Supplementary note: residue swaps in a three-helix minibinder modelled against Chloroflexota DinB

The target is the damage-inducible protein DinB from Chloroflexota, and the site considered here poses a mixed chemical problem. Its helices present a strip of alanine, isoleucine and methionine that calls for nonpolar side chains. Around that strip lie acids, arginines, threonines and a histidine, which lose their contacts with water when a binder covers them and need suitable partners in return. A binder must therefore be greasy in the middle and selective about polarity and charge at the edges. All structures and all changes in binding described here are computed with a structure prediction model and none is measured in the laboratory, so whether any of these designs binds is unknown.

Target sequence: MPSVEMIHQMLDYNYTLQTRLWDSIMTLTDAQFVEPVPYSIGSIHHHMVHLADVDRSWLRDLMGMPEAPHDRYRPEDHPTRECVRSLCAEAAIDLMTYAIALDDADLTRQPSGLSLTVWQVLLHVVNHGTDHRAQVLRALHDLGAPTFDQDLSYHLTSRC
Starting binder sequence: MRKSFIRFFRKHRKKILKLTEEEKKRLVELFFERAENSDGDTGFFDILAEAYEEVFDEVFPEE

Backbone model:
């Protein structure tokens, strides 16, 4: 069973890299941001709205406050990079704030209506974020934008 | 720094968790300001901690 320290490190990794990803995304043109990625199911725009939406939705489930369907984020409602970057930051800040409030005993709790424990949901958020970041990094590389290594061990070493 | 922020959060938990929507928007503004002015090695937690401490001082001035 993980500790809150482990969960904090994993979330910090996830959102530190998401922030770096956004630095690269901001170098794109508007056309590149929305261009369909042929080896993926969406544009960089779709990926980033999806991440903000899903992270926010998991947090609401963790808090026992599931959202109505019309409250989900849709790409067409958030067309600009600045808007989507703010959505991503808001979701990350809210989830991190929740995680800061956790004790070790909270991690094994199974929220009402979920088949997963708190730590399993948070681990999934990190894993899901890693998956989408890898796809976006590939798209950024193909567009000639800056990329970086996703290396958890390096992140943990530089955060002594 | 991270441990000192967790202690800060625990000490002021009720106030931090009751920030209004406008104060949360201010937190996001400060987050971006700090992220823009930080070096590339600063992690998400550290930037957020600085933003929270500043929002807390703005909302709850002790003087």

In the starting model, the binder's Phe44, at the start of helix 3, sits at the centre. Its ring lies against the target's Tyr15, Thr16, Ala92, Ile93 and Met96, and its backbone hydrogen-bonds to Asp12 and Thr16. Around it, Phe45 reaches Ile100, Leu48 covers Ile93 and Met96, and Tyr52 hydrogen-bonds to Thr97. Phe9 on helix 1 rests on Thr97, Ile100 and Ala101, while Phe31 and Phe32 on helix 2 cover Ile93 and the Arg85, Ser86 and Ala89 patch. This is the first working design. Each mutant below is compared with the working design of its moment, and its swaps are kept only where stated.

The first mutant carries F45L/Y52V, both on helix 3. The modelled interface deteriorates, and the working design stays as it was. Leu45 keeps the backbone hydrogen bond to Asp12 but exchanges Ile100 for Met96. Val52 loses the hydrogen bond to Thr97 and touches nothing firmly. Valine has no polar side-chain group to offer that threonine, which probably contributes, though the two swaps are not separated.

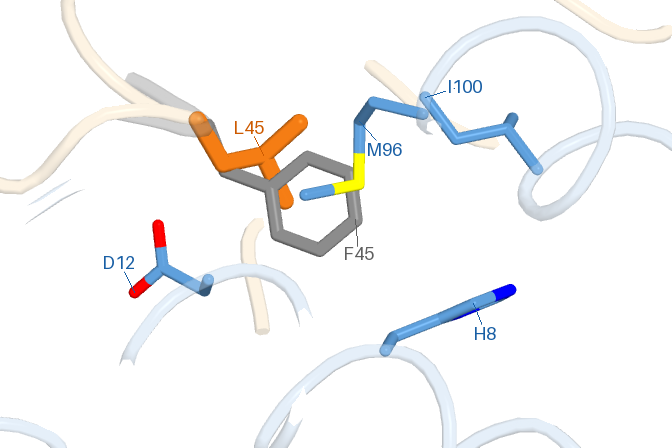
Close-up of F45L, with the old side chain in gray, the new one in orange and the target's His8, Asp12, Met96 and Ile100 in blue. In every panel, a dashed line is a polar contact in that particular model; the text goes by what most predictions agree on, which may be fewer bonds.

The next mutant combines I6V on helix 1, G43T in the loop and F45S on helix 3. The modelled interface holds level, and the swaps are not carried forward. Val6 now meets Ile100, Thr43 hydrogen-bonds to Asp12 and rests on His155 and Arg159, and Ser45 adds a side-chain hydrogen bond to Asp12. Against this, Phe45's cover of Ile100 disappears, Phe31 leaves Ile93, and Phe44 loses its backbone bond to Asp12. The new polar contacts may simply offset the lost nonpolar ones.

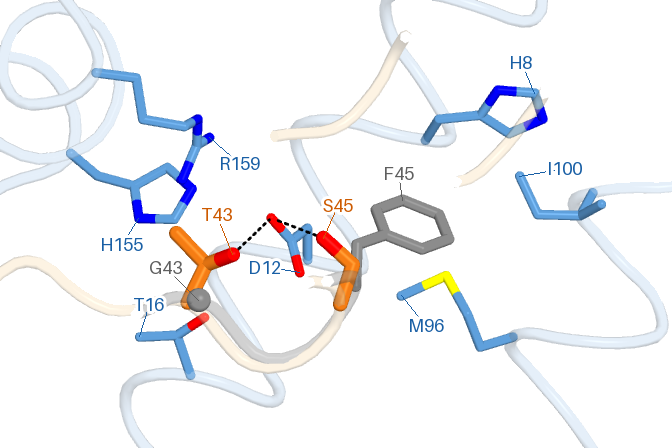
Close-up of G43T and F45S, with the target's His8, Asp12, Thr16, Met96, Ile100, His155 and Arg159.

F5W/I6T/F44M changes two helix 1 positions and the central phenylalanine. The modelled interface is essentially unchanged, and the working design stands. Trp5 gains firm contact with His8 and Ile100, where Phe5 only grazed the latter, while Thr6 finds no lasting partner. Met44 still covers Tyr15, Thr16 and Met96 but gives up Ala92 and Ile93. Methionine is large and nonpolar, which may be why it is tolerated here, although Trp5 could be masking a cost.

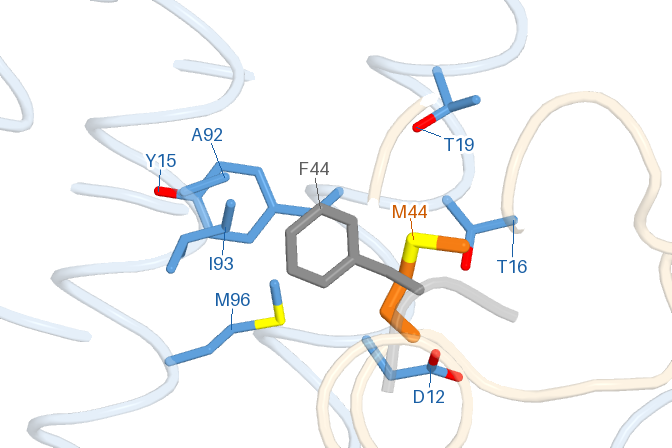
Close-up of F44M, with the target's Asp12, Tyr15, Thr16, Thr19, Ala92, Ile93 and Met96.

In L17I/F45Y/Y52K, one swap falls on helix 1 and two on helix 3. The modelled interface deteriorates badly, and none of them is kept. Yet the altered residues lose little: Ile17 reaches Ala101, Tyr45 keeps Ile100 and adds Asp12 and Met96, and Lys52 retains a hydrogen bond to Thr97. The visible loss is elsewhere, where Phe9 leaves Thr97 and Ala101. That is a modest change for so large a drop, and the contacts do not fully explain it.

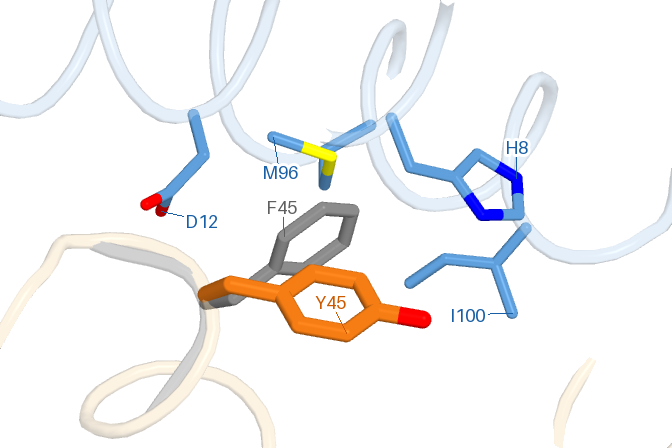
Close-up of F45Y, with the target's His8, Asp12, Met96 and Ile100.

The mutant F5Q/L27P/F45A touches all three helices. The modelled interface deteriorates sharply, so the working design is retained. Gln5 and Pro27 make no lasting contact, and Ala45 trades Ile100 for Met96. Phe32 also leaves Ser86, and Tyr52 loses its bond to Thr97. Proline generally disrupts a helix when placed within one, so L27P is a plausible contributor, but the other two swaps also remove nonpolar bulk.

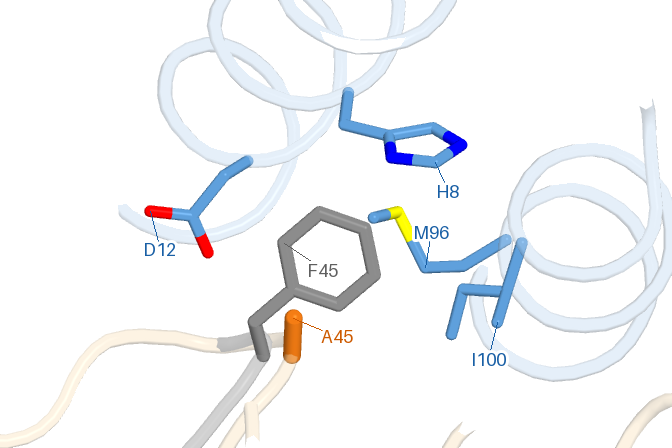
Close-up of F45A, with the target's His8, Asp12, Met96 and Ile100.

F44H/F45S alters the neighbouring pair at the start of helix 3. The modelled interface deteriorates, and the swaps are dropped. The binder settles in a different pose, in which His44 hydrogen-bonds to Asp23 and Arg85 and lies against both, while Ser45 only grazes Thr19. Histidine is more polar than phenylalanine and probably suits the nonpolar centre of the site less well.

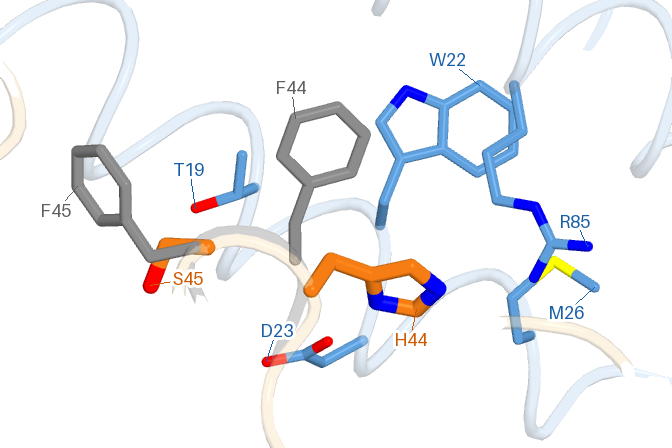
Close-up of F44H and F45S, the old binder laid onto the new pose, with the target's Thr19, Trp22, Asp23, Met26 and Arg85.

R13V/V28N/G43Q spreads its swaps over helix 1, helix 2 and the loop. The modelled interface deteriorates severely, and the working design is unchanged. Val13 settles on Ala101, Asn28 grazes Glu90 and Ile93 just as Val28 did, and Gln43 gains Asp12 and His155. Even a new salt bridge from Glu36 to Arg85 does not rescue the result. The listed contacts mostly increase, so they give no reason for the fall.

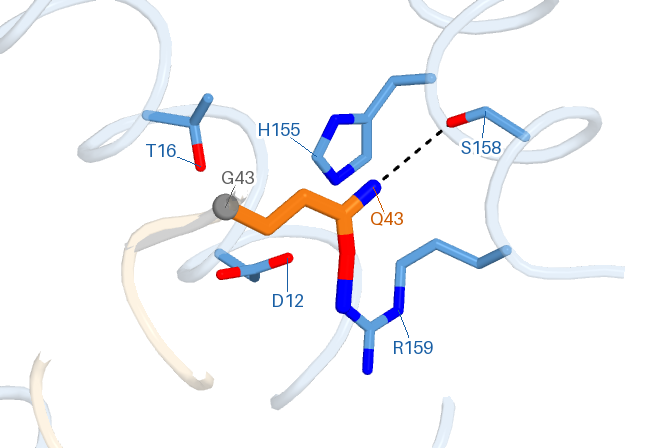
Close-up of G43Q, with the target's Asp12, Thr16, His155, Ser158 and Arg159.

R2I/R13H replaces two arginines on helix 1. The modelled interface deteriorates markedly, and both arginines remain in the working design. Ile2 gains His8 and Gln9, and Ile6 also reaches His8, while His13 loses even the light touch Arg13 had on Ala101. Leu48 comes away from Met96. That lost nonpolar contact may matter, but it looks small beside the drop.

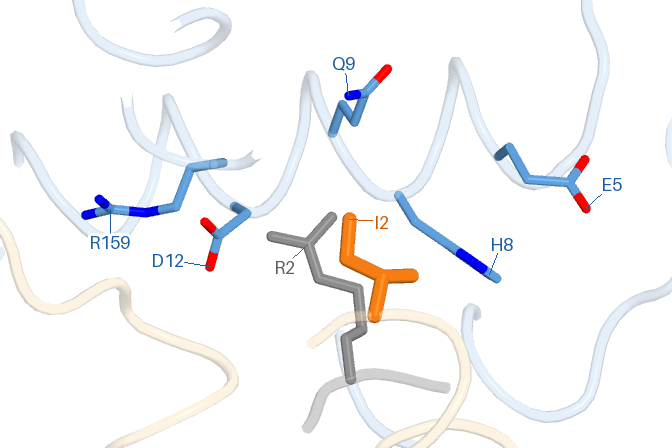
Close-up of R2I, with the target's Glu5, His8, Gln9, Asp12 and Arg159.

F9I/D41W/L48A changes helix 1, the loop and helix 3. The modelled interface deteriorates, and nothing is carried forward. Ile9 keeps Ile100 but loses Thr97 and Ala101. Trp41 loses the backbone hydrogen bond to Arg159 and only skims the target's tail, and Ala48 holds Met96 but not Ile93. Two of the three new side chains are smaller than the old, so reduced nonpolar cover is a likely part of the cause.

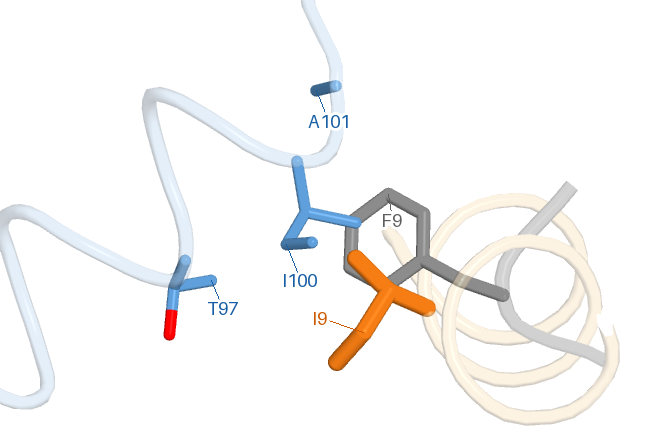
Close-up of F9I, with the target's Thr97, Ile100 and Ala101.

With I6M/R10Y/D41N, two swaps lie on helix 1 and one in the loop. The modelled interface deteriorates heavily, and the working design stays put. Met6 gains His8, but Tyr10 loses Arg10's slight contact with Asp103, and Asn41 no longer bonds to Arg159 through its backbone. Phe9 and Leu48 also give up nonpolar contacts. Asparagine lacks aspartate's negative charge, which may suit the neighbouring arginine less, though the swaps cannot be told apart.

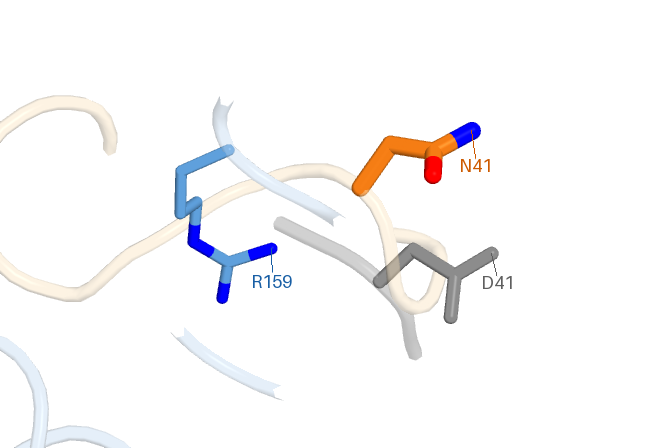
Close-up of D41N, with the target's Arg159.

M1G/A35D pairs a swap at the chain's start with one on helix 2. The modelled interface improves, and both swaps enter the working design. Neither Met1 nor Gly1 meets the target. Ala35 had no partner, whereas Asp35 comes near Asp23, a like charge that should be mildly unfavourable. Arg2, meanwhile, now lies against Glu5 and His8 and hydrogen-bonds to His8. Its positive charge beside Glu5 may help, but how the swaps bring this about is unclear.

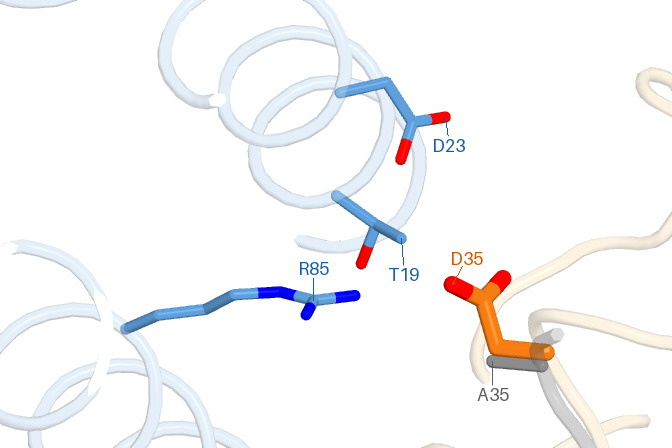
Close-up of A35D, with the target's Thr19, Asp23 and Arg85.

I6K/F32L/G43T now builds on that design, with one swap each on helix 1, helix 2 and the loop. The modelled interface improves again, and all three are carried forward. Lys6 lies along Val4, where Ile6 only skimmed His8 and Ile100. Leu32 keeps all of Phe32's partners, Arg85, Ser86 and Ala89, and Thr43 rests on His155. Arg2 moves from Glu5 and His8 to Ser158, while Phe5 gains His8 and Asp12. Lysine's positive charge may suit this acid-containing edge, but the gain belongs to the set.

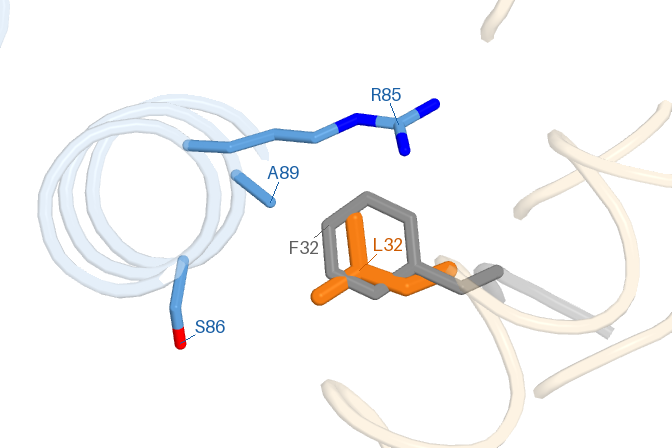
Close-up of F32L, with the target's Arg85, Ser86 and Ala89.

L32I/L48Y tests shape on helix 2 and a larger, more polar side chain on helix 3. The modelled interface barely moves, and the working design is kept. Ile32 holds the same three residues as Leu32. Tyr48 keeps Ile93 and Met96 and adds hydrogen bonds to Thr97, but Phe5 loses His8 and Asp12. The gains and losses may cancel.

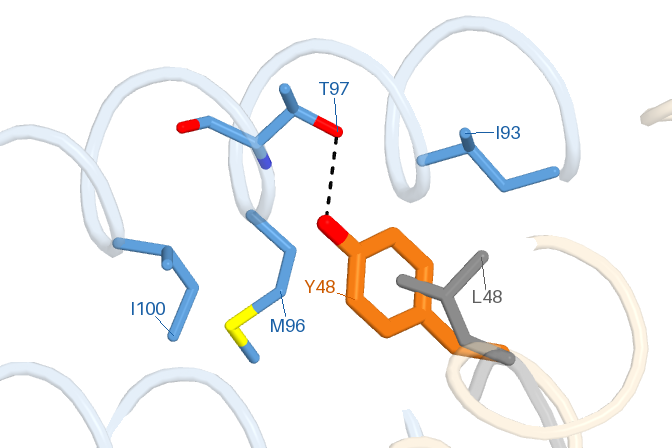
Close-up of L48Y, with the target's Ile93, Met96, Thr97 and Ile100.

F5H/L32D/F44Q puts a more polar side chain at one position on each helix. The modelled interface deteriorates, and the swaps are discarded. The pose shifts: His5 only grazes Ile100, Asp32 loses Arg85 and merely brushes Ser86 and Ala89, and Gln44 gives up Ala92 and Ile93. Polar groups placed against nonpolar residues gain little in return, a likely reason for the decline of the set.

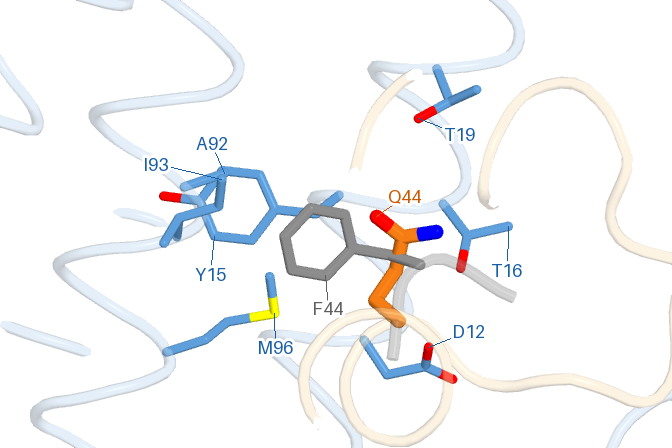
Close-up of F44Q, with the target's Asp12, Tyr15, Thr16, Thr19, Ala92, Ile93 and Met96.

R2V/F45S/F56L changes the start of helix 1 and two positions on helix 3. The modelled interface improves, and the three swaps join the working design. Val2 leaves Ser158 and Arg159 for His8, Gln9 and Asp12. Ser45 keeps Phe45's backbone hydrogen bond to Asp12 and adds one from its side chain, while position 56 stays clear of the target. Lys6 also gains His8 and Ile100. A small polar side chain beside Asp12 may well help, but no mutant isolates it.

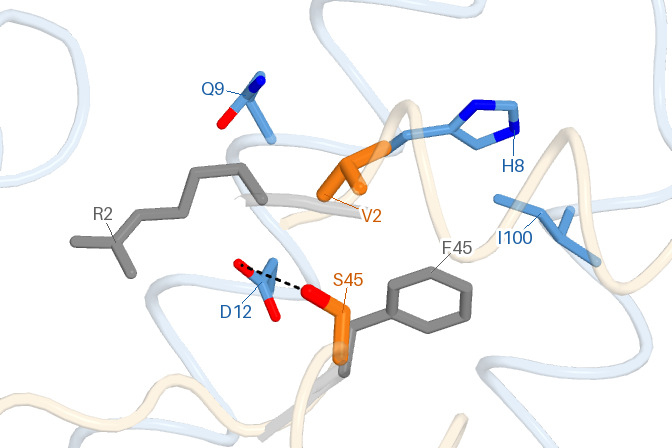
Close-up of R2V and F45S, the old binder laid onto the new pose, with the target's His8, Gln9, Asp12 and Ile100.

T42L/D46E/V55L makes one swap in the loop and two on helix 3. The modelled interface stays about where it was, and the working design does not change. Leu42 only brushes Thr16, Arg20 and Arg159, and neither Glu46 nor Leu55 meets the target. Thr43 regains His155. With the altered side chains largely outside the interface, a flat result is unsurprising.

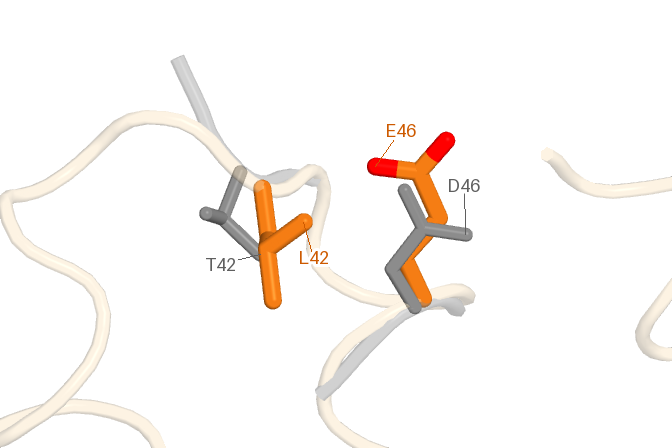
Close-up of T42L and D46E, where no target residue is close enough to be drawn.

I16L/F44A/L48F alters helix 1 and two core positions on helix 3. The modelled interface deteriorates drastically, and the swaps are rejected. Ala44 keeps Tyr15 and Thr16 but loses Ala92, Ile93 and Met96. Phe48 adds Ala92 to Leu48's partners, and Lys6 gains a salt bridge to Glu5, yet neither compensates. Alanine is probably too small to replace the central ring.

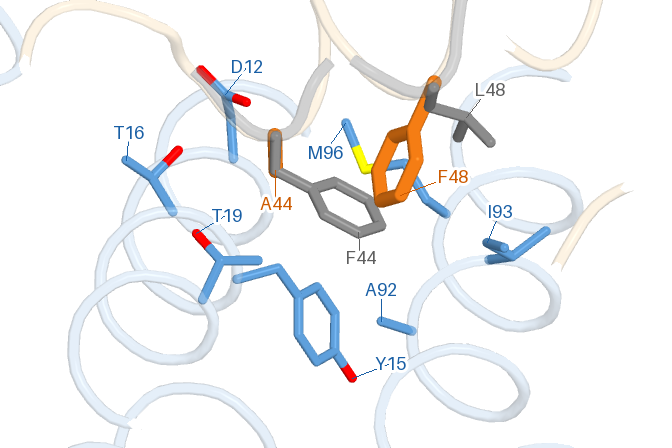
Close-up of F44A and L48F, with the target's Asp12, Tyr15, Thr16, Thr19, Ala92, Ile93 and Met96.

The best design overall is therefore the one that gained R2V/F45S/F56L, on top of M1G/A35D and I6K/F32L/G43T. Its modelled interface is far better than the starting one and is predicted with confidence. In this model Asp35 also forms a salt bridge with Arg85, although it remains close to Asp23.

Final binder sequence: GVKSFKRFFRKHRKKILKLTEEEKKRLVELFLERDENSDGDTTFSDILAEAYEEVLDEVFPEE

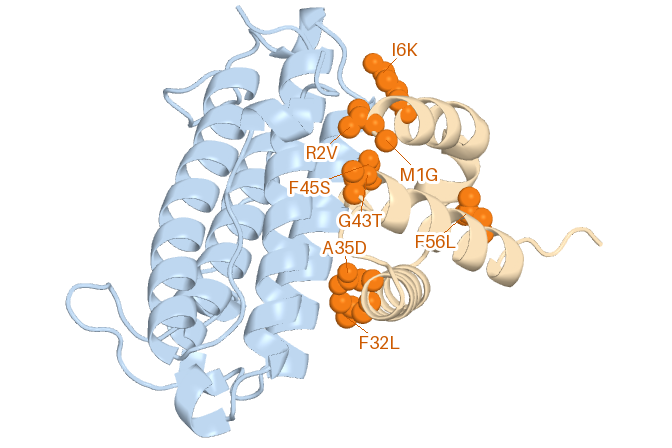
The whole final complex, with the target in pale blue, the binder in pale orange and the side chains that differ from the start as orange spheres.

What the predictions favor is a nonpolar core with selective polar edges. Position 44 carries the centre and wants a large nonpolar side chain: phenylalanine is retained, methionine is tolerated in company, and every mutant with histidine, glutamine or alanine there falls. Position 48 suits leucine, with tyrosine tolerated, while the mutants with alanine or phenylalanine do worse. Positions 5 and 9 appear to want nonpolar bulk against Ile100 and its neighbours. Position 32 accepts leucine or isoleucine over Arg85, Ser86 and Ala89, but probably not aspartate. Tyr52 is best kept for its hydrogen bond to Thr97.

At the edges, serine at 45 suits Asp12 in the final setting, though it brings no gain in two earlier combinations. Lysine at 6, threonine at 43 and aspartate at 35 all arrive in improved sets, so their individual worth is unproven. Position 2 is unresolved, since valine belongs to a gain and the similar isoleucine to a steep loss. The predictions advise against polar side chains in the core and proline within helix 2, and they urge caution in replacing Arg13 or Asp41, because every mutant that does so declines, always with other swaps present.